# Side-chain substitutions in a minibinder against a bacterial DinB family protein

Target, a bacterial DinB family protein: MNTINYFQRLSEYNQWMNEQIYTVCESLPDAIRKEDRKAFFGSIHGTLNHILLADKVWLGKFLNQQFKVQSLDQELYAEFTQLREARIDTDRQIKAWVNSLTDEQLAAPFKFTSVTQTRECVFPLWHVAVHFFNHQTHHRGQVTTLLTQCGKNPGVTDFLLVPGAELI

Starting design, an 82-residue minibinder: SNTAGMSPEELEEWEEQRQFLENFFRHMSKPMSGDPGILAMLDYMRRVIMRSHDPDVDLTPAEEAEVAAVYEVINEILFQHL

Here is the predicted structure of the unmutated complex.
Amino acid sequence: MNTINYFQRLSEYNQWMNEQIYTVCESLPDAIRKEDRKAFFGSIHGTLNHILLADKVWLGKFLNQQFKVQSLDQELYAEFTQLREARIDTDRQIKAWVNSLTDEQLAAPFKFTSVTQTRECVFPLWHVAVHFFNHQTHHRGQVTTLLTQCGKNPGVTDFLLVPGAELI
Amino acid sequence: SNTAGMSPEELEEWEEQRQFLENFFRHMSKPMSGDPGILAMLDYMRRVIMRSHDPDVDLTPAEEAEVAAVYEVINEILFQHL
């Protein structure tokens, strides 16, 4: 089974999309990124912070290095430059984590506690890994919609076109 | 009180969890402000949870079951957003 290659490709796509989306977001004035557009996390800036927060929560579980959460809508970084630097660093950590996995680990039970610490959950690790990448893609979809509403082209989002995937 | 005998680390974790739950209910109420029924349900859940984090309150077994049921709903919502 070639399950590792699947998640390696998802981690490359995740990094590629984040670099593209953050480049487009950088072209906006800070006030526009932060304007409340009635999204679930309010603004473009709020949604980007949430994606990063969720990644840090899950990476903390995968790496057994608890990440403390103050709120779902927590602003990890008020400054866009710092948010972007943290995004880049987190994407490197995600790739390193995926590259450390084996097919045996992915098939094995993964135990974690809910953020409330009131529920123990057990899933195959691969299922949690799918959730992890799917959650990012879901919220990036919200960001691309918000960017279009601001008159910005979010660029190519096709997973098919991730760099290095095409054989010739 | 329900905080008696906690280590400094346990007390810090308890306070952080309490603060997270307060923030959770604050955030959830913003997107649902147009639906009075959902707002009333969120307010009920908040009261149940915040009472369970009151250091001067001892819960009955029925109240403990109510708290557990509310946590199941909270956990389900958190899975939708994390």

The site consists largely of target loops. Binder helix 1 lies along Phe40, Phe41 and the stretch from Lys68 to Asp73, and also reaches Val115 and Thr116. Binder helix 3 meets the target segment from Phe112 to Cys121, where the binder's Asn75 hydrogen-bonds to Ser114, Thr116 and Thr118. The binder's last two residues make backbone hydrogen bonds to the target's helical residues His50, Trp58, His131 and His135.

All structures and effects described here are computed: they are plausible predictions, unverified by experiment. Each variant is made from, and compared with, the best design so far, called the template.

## Glutamate 72 to aspartate

Changing glutamate 72 to aspartate leaves predicted binding essentially unchanged. In helix 3, the glutamate forms a salt bridge with target Arg119, whereas the shorter aspartate holds no lasting contact. The bridge therefore seems to contribute little, and the starting design remains the template.

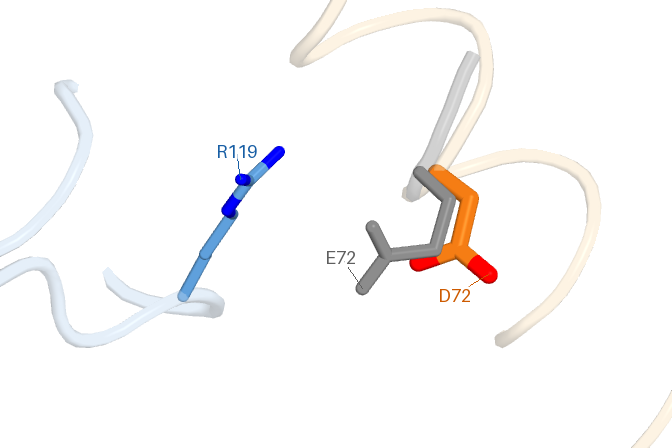
Glutamate 72 to aspartate near target Arg119, with the old side chain in gray, the new in orange and the target in blue. Dashes in these pictures mark polar contacts in a single prediction; a bond that most other predictions lack is treated as absent in the text.

## Histidine 27 to phenylalanine

Substituting histidine 27 to phenylalanine is expected to enhance affinity. This helix 1 histidine rests against target Phe40, Phe41 and Asp73 and hydrogen-bonds to the Phe40 backbone. Phenylalanine gives up that bond but keeps the neighbors and adds Leu72. A nonpolar ring probably suits this largely hydrophobic patch better, even though binder Glu16 loses close contact with target Lys68 and binder Gln17 loses its bond to target Val115. This variant becomes the template.

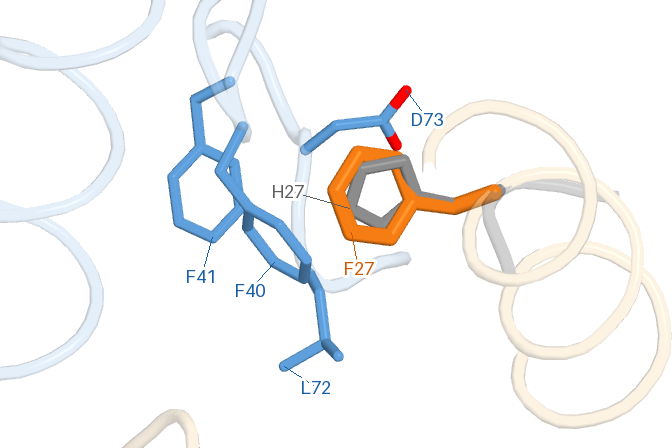
Histidine 27 to phenylalanine, with target Phe40, Phe41, Leu72 and Asp73.

## Proline 31 to tyrosine and leucine 78 to tryptophan

Together, proline 31 to tyrosine and leucine 78 to tryptophan are predicted to diminish binding greatly. Tyrosine, like the proline, touches target Phe40. In helix 3, tryptophan extends beyond the leucine's partner, target Leu72, to Val69 and Val115, and binder Ile74 settles against target Thr116. More contact need not mean a better fit: the large rings may crowd the interface, though neither can be blamed individually. The pair is discarded.

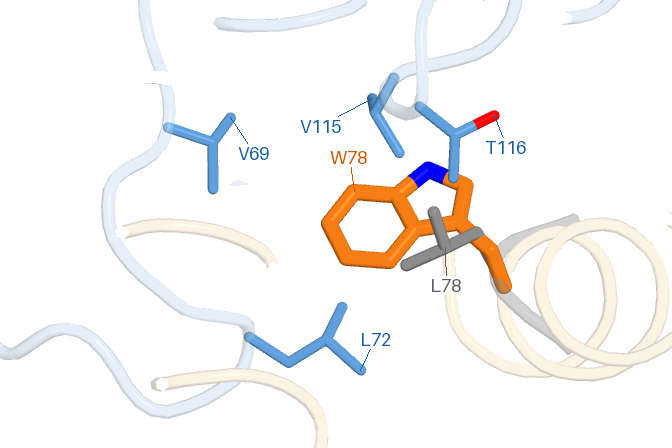
Leucine 78 to tryptophan, with target Val69, Leu72, Val115 and Thr116.

## Leucine 78 to glutamine

On its own, leucine 78 to glutamine is computed to be unfavorable. The side chain leaves target Leu72 for Val115, while binder Phe20 comes into contact with Leu72. A polar amide is probably poorly compensated among these hydrocarbon side chains, so the template keeps leucine.

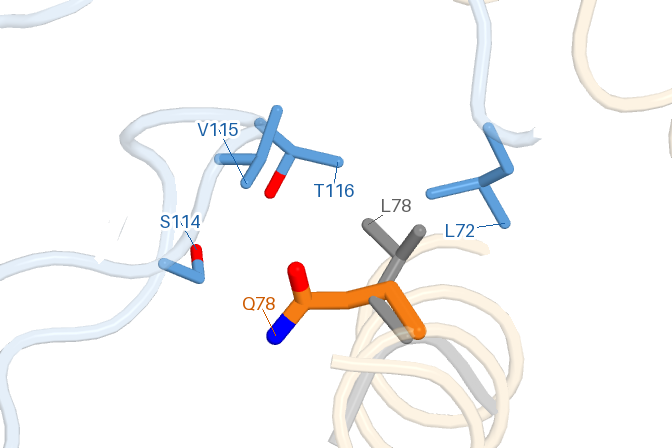
Leucine 78 to glutamine, with target Leu72, Ser114, Val115 and Thr116.

## Serine 33 to alanine

With serine 33 to alanine, predicted binding stays about the same. Neither side chain at this binder loop position engages the target consistently, so removing the hydroxyl has little to disturb. The substitution is not retained.

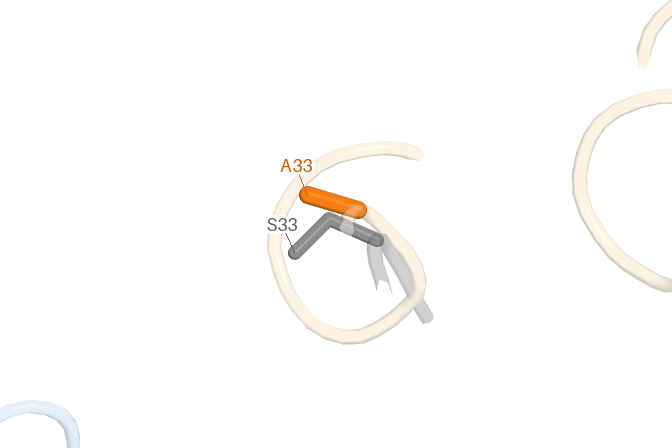
Serine 33 to alanine, with no target residue near enough to be shown.

## Phenylalanine 20 to serine and phenylalanine 27 to lysine

Combining phenylalanine 20 to serine with phenylalanine 27 to lysine is expected to reduce affinity sharply. In the template, binder Phe20 lies across target Val69, Gln70, Ser71 and Val115, while binder Phe27 covers the patch around target Phe40. The variant cannot be placed reliably on the target, so its contacts are unknown. Losing both rings plausibly strips helix 1 of its hydrophobic anchors, and the template stands.

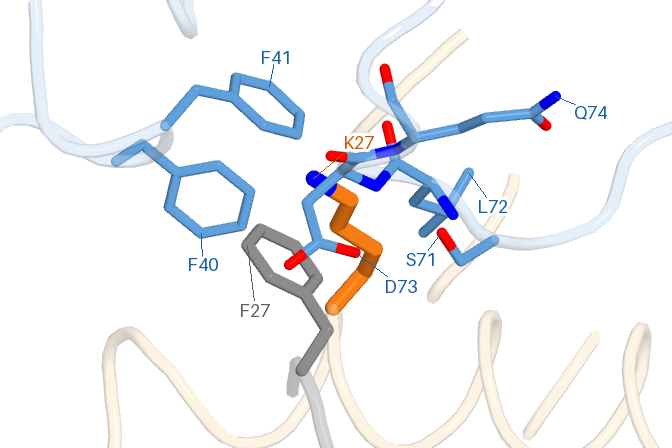
Phenylalanine 27 to lysine, overlaid on the template's pose, with target Phe40, Phe41, Ser71, Leu72, Asp73 and Gln74.

## Arginine 26 to phenylalanine and phenylalanine 79 to lysine

The variant carrying arginine 26 to phenylalanine and phenylalanine 79 to lysine is far inferior by the score. It removes the salt bridge from helix 1 to target Asp73, along with the helix 3 ring that lies against target Phe112, Arg119 and Cys121. Lysine might also be repelled by Arg119. No dependable binding arrangement emerges, and the two effects cannot be separated. Both substitutions are dropped.

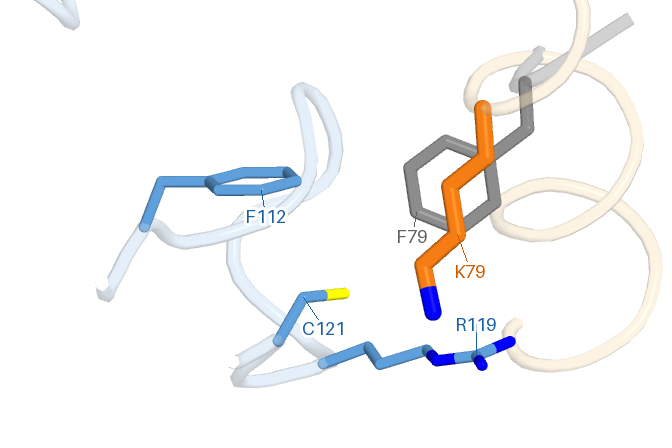
Phenylalanine 79 to lysine, overlaid on the template's pose, with target Phe112, Arg119 and Cys121.

## Glutamine 17 to asparagine and phenylalanine 27 to tryptophan

Predicted binding is reduced by glutamine 17 to asparagine together with phenylalanine 27 to tryptophan. The shorter amide in helix 1 no longer bonds to the backbone of target Thr116. Tryptophan meets the same target residues as phenylalanine, so its bulk brings no new partner. Either change could be responsible, and neither is kept.

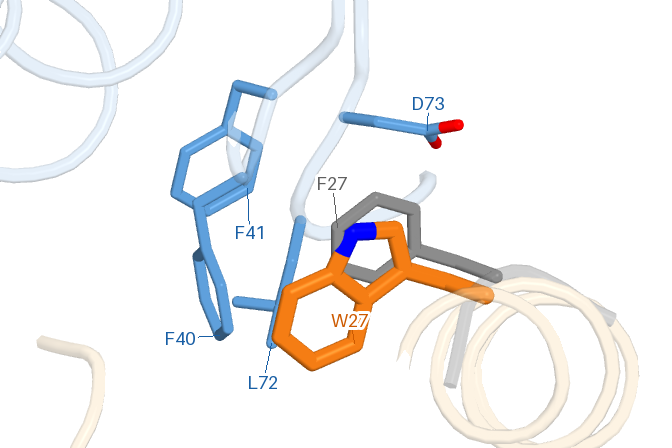
Phenylalanine 27 to tryptophan, with target Phe40, Phe41, Leu72 and Asp73.

## Histidine 81 to asparagine

Changing histidine 81 to asparagine is computed to be neutral. Both residues, at the end of helix 3, touch target Phe40 and bond to target His50 and His135. Those bonds use the binder's backbone, which probably explains why the side chain can change. Histidine stays in the template.

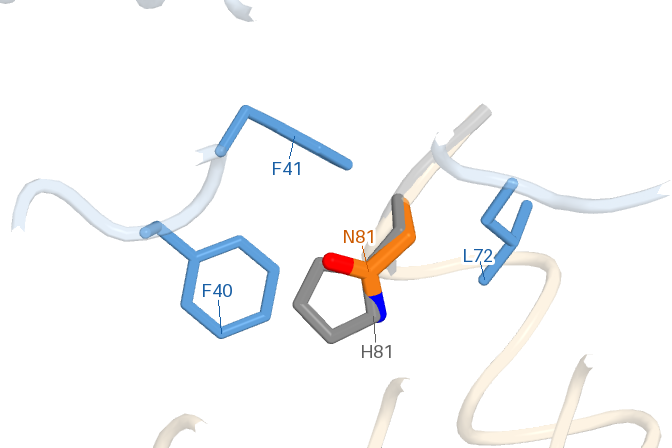
Histidine 81 to asparagine, with target Phe40, Phe41 and Leu72.

## Isoleucine 74 to leucine

The substitution isoleucine 74 to leucine is predicted to diminish binding. Isoleucine in helix 3 only grazes target Thr116; leucine contacts it more fully, and binder Leu82 gains target Val115. These contacts do not account for the loss. Isoleucine is retained.

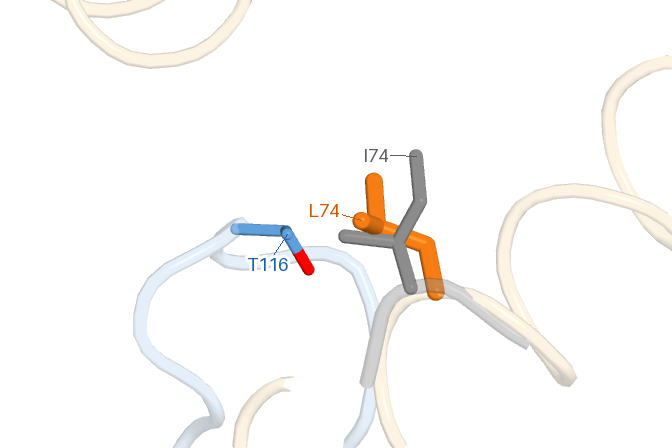
Isoleucine 74 to leucine, with target Thr116.

## Proline 31 to valine and methionine 32 to tyrosine

Predicted binding is improved by proline 31 to valine combined with methionine 32 to tyrosine. Local contacts at this end of helix 1 hardly change: residue 31 still leans on target Phe40, and residue 32 only brushes it. Farther away, binder Glu16 regains close contact with target Lys68, and binder Arg26 adds a hydrogen bond to target Ser71. The helix may sit slightly differently, but neither substitution can take the credit alone. Both enter the template.

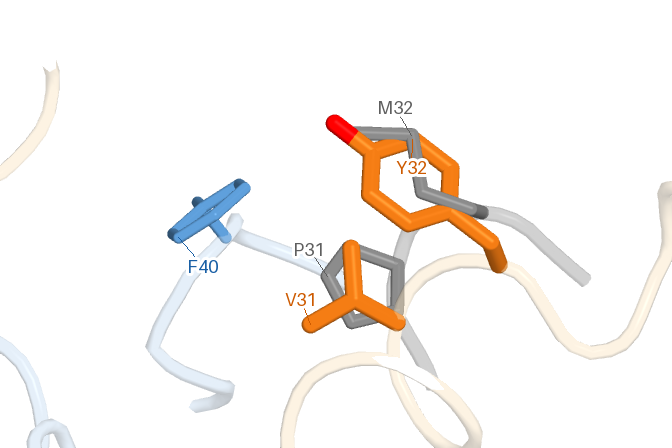
Proline 31 to valine and methionine 32 to tyrosine, with target Phe40.

## Glutamine 17 to leucine and aspartate 43 to alanine

Glutamine 17 to leucine, paired with aspartate 43 to alanine, is expected to leave affinity about the same. Leucine still touches target Thr116 but cannot hydrogen-bond to its backbone. Position 43, in helix 2, has no persistent target partner in either form. The Gln17 bond appears dispensable if contact with Thr116 remains. The template is unchanged.

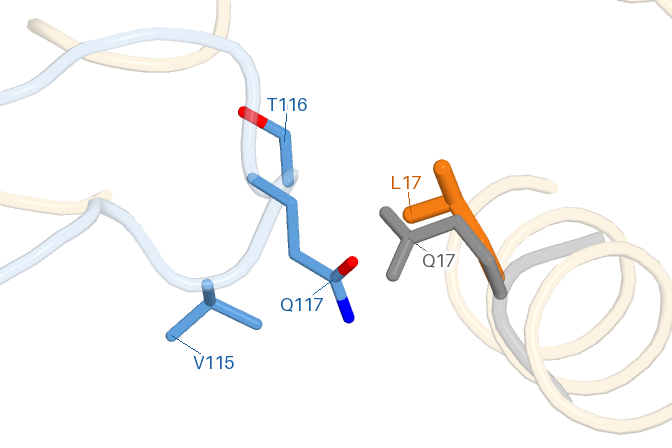
Glutamine 17 to leucine, with target Val115, Thr116 and Gln117.

## Glutamine 17 to methionine and histidine 81 to aspartate

Making glutamine 17 to methionine and histidine 81 to aspartate leaves predicted binding roughly level. Methionine trades the hydrogen bond for a longer reach, touching target Gln117 as well as Thr116. Aspartate preserves the backbone bonds and the Phe40 contact and adds target Leu72. Both positions seem tolerant, although opposing effects could cancel. The pair is not adopted.

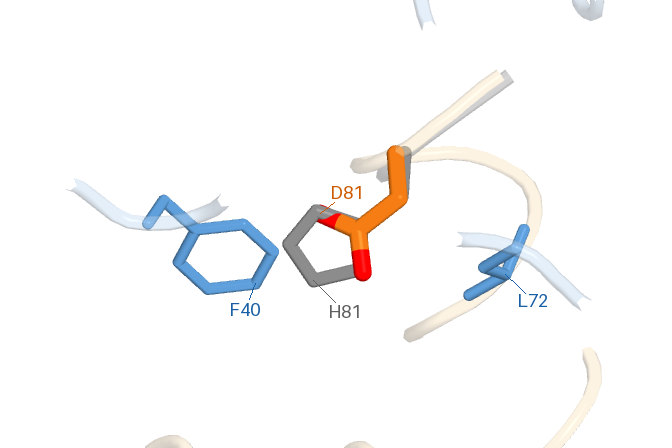
Histidine 81 to aspartate, with target Phe40 and Leu72.

## Isoleucine 74 to glutamine

Substituting isoleucine 74 to glutamine is computed to be unfavorable. Either side chain merely skims target Thr116, but the surroundings shift: binder Tyr71 loses Thr116, binder Phe20 and Leu21 gain it, and Phe20 also reaches target Leu72. Since leucine also fares worse here, the branched shape of isoleucine may help position its neighbors. It remains in the template.

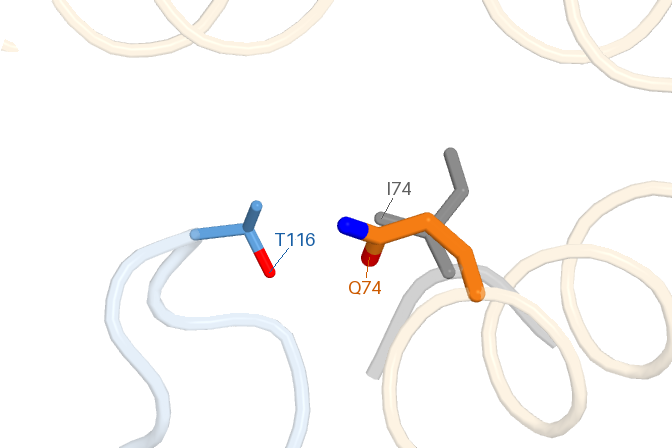
Isoleucine 74 to glutamine, with target Thr116.

## Leucine 82 to tyrosine

Leucine 82 to tyrosine is expected to reduce affinity. The terminal leucine sits against target Ala54 and Leu72. Tyrosine adds Val57 and Val115 and keeps the backbone bonds to Trp58 and His131. However, although binder His81 gains target Leu72, binder Phe24 loses it, and the bond from binder Arg26 to target Ser71 disappears. The larger ring may fit only by displacing helix 1, and it is not carried forward.

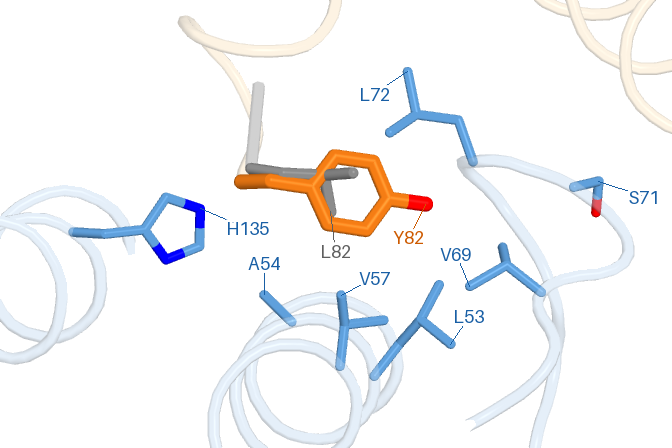
Leucine 82 to tyrosine, with target Leu53, Ala54, Val57, Val69, Ser71, Leu72 and His135.

## Histidine 81 to asparagine on the Val31, Tyr32 template

In this background, histidine 81 to asparagine again leaves predicted binding unchanged. The contact with target Phe40 and the backbone bonds to target His50 and His135 persist, supporting the view that the main chain does the work. The template keeps histidine.

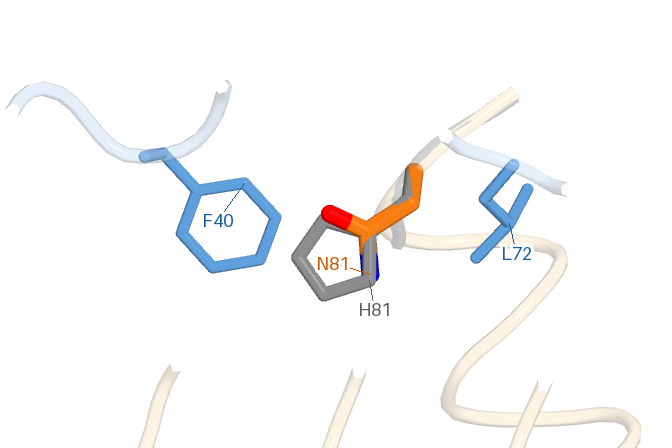
Histidine 81 to asparagine, with target Phe40 and Leu72.

## Phenylalanine 20 to isoleucine and phenylalanine 24 to tryptophan

Phenylalanine 20 to isoleucine with phenylalanine 24 to tryptophan is predicted to diminish binding substantially. Isoleucine makes only glancing contact with target Val69, Gln70 and Val115, while tryptophan, like the ring it replaces, meets only Leu72. Binder Leu21 and Leu82 gain target Thr116 and Val115, respectively, but binder Arg26 loses its Ser71 bond and binder Tyr71 leaves Thr116. Shrinking one side chain while enlarging its neighbor probably unseats helix 1. The pair is set aside.

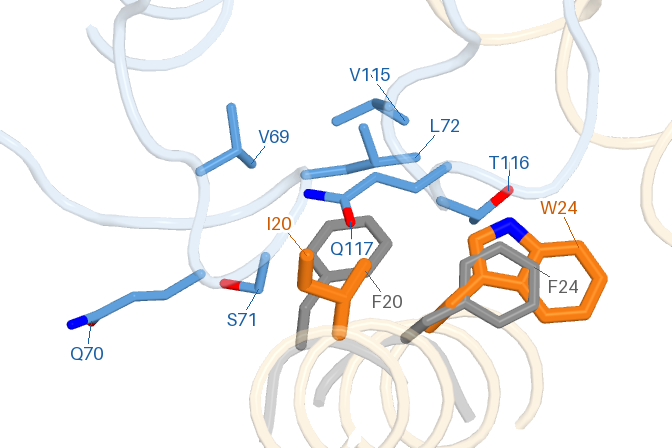
Phenylalanine 20 to isoleucine and phenylalanine 24 to tryptophan, with target Val69, Gln70, Ser71, Leu72, Val115, Thr116 and Gln117.

## The resulting design

The best design carries histidine 27 to phenylalanine, proline 31 to valine and methionine 32 to tyrosine. Its predicted binding is greatly improved over the start, and its interface is modelled with confidence.

Final sequence: SNTAGMSPEELEEWEEQRQFLENFFRFMSKVYSGDPGILAMLDYMRRVIMRSHDPDVDLTPAEEAEVAAVYEVINEILFQHL

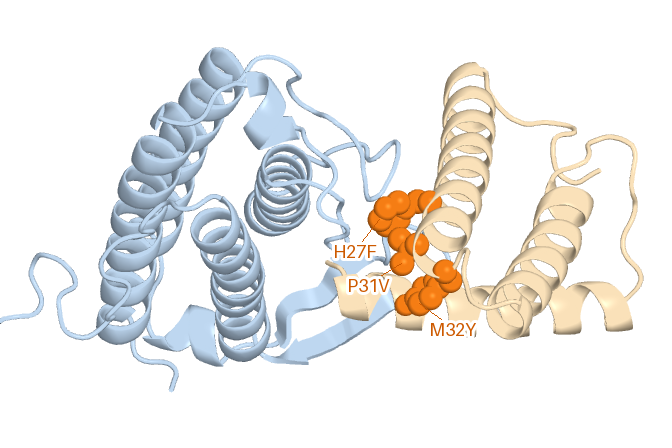
The final complex, with the target in pale blue, the binder in pale orange and the substituted side chains as orange spheres.

## What the target asks of a binder

The predictions favor closely fitted hydrophobic side chains around target Phe40, Leu72 and Val115. On the binder, this means phenylalanine at 27, leucine at 78 and 82, and isoleucine at 74 on the interface's edge. Valine 31 and tyrosine 32 are favored as a pair. Binder Phe20, Phe24, Arg26 and Phe79 also appear worth keeping, though they were changed only in combination.

The modelled polar support comes from binder Arg26 with target Ser71 and Asp73, binder Asn75 with target Ser114, Thr116 and Thr118 (never varied), and the backbone of binder residues 81 and 82. Binder positions 33, 43, 72 and 81 tolerate the substitutions tried, and 17 appears to accept side chains long enough to reach target Thr116.

The predictions disfavor polar replacements for the hydrophobic anchors, and larger rings where a side chain already fits: every variant introducing tryptophan fares worse, as does tyrosine at 82, even where contacts are added.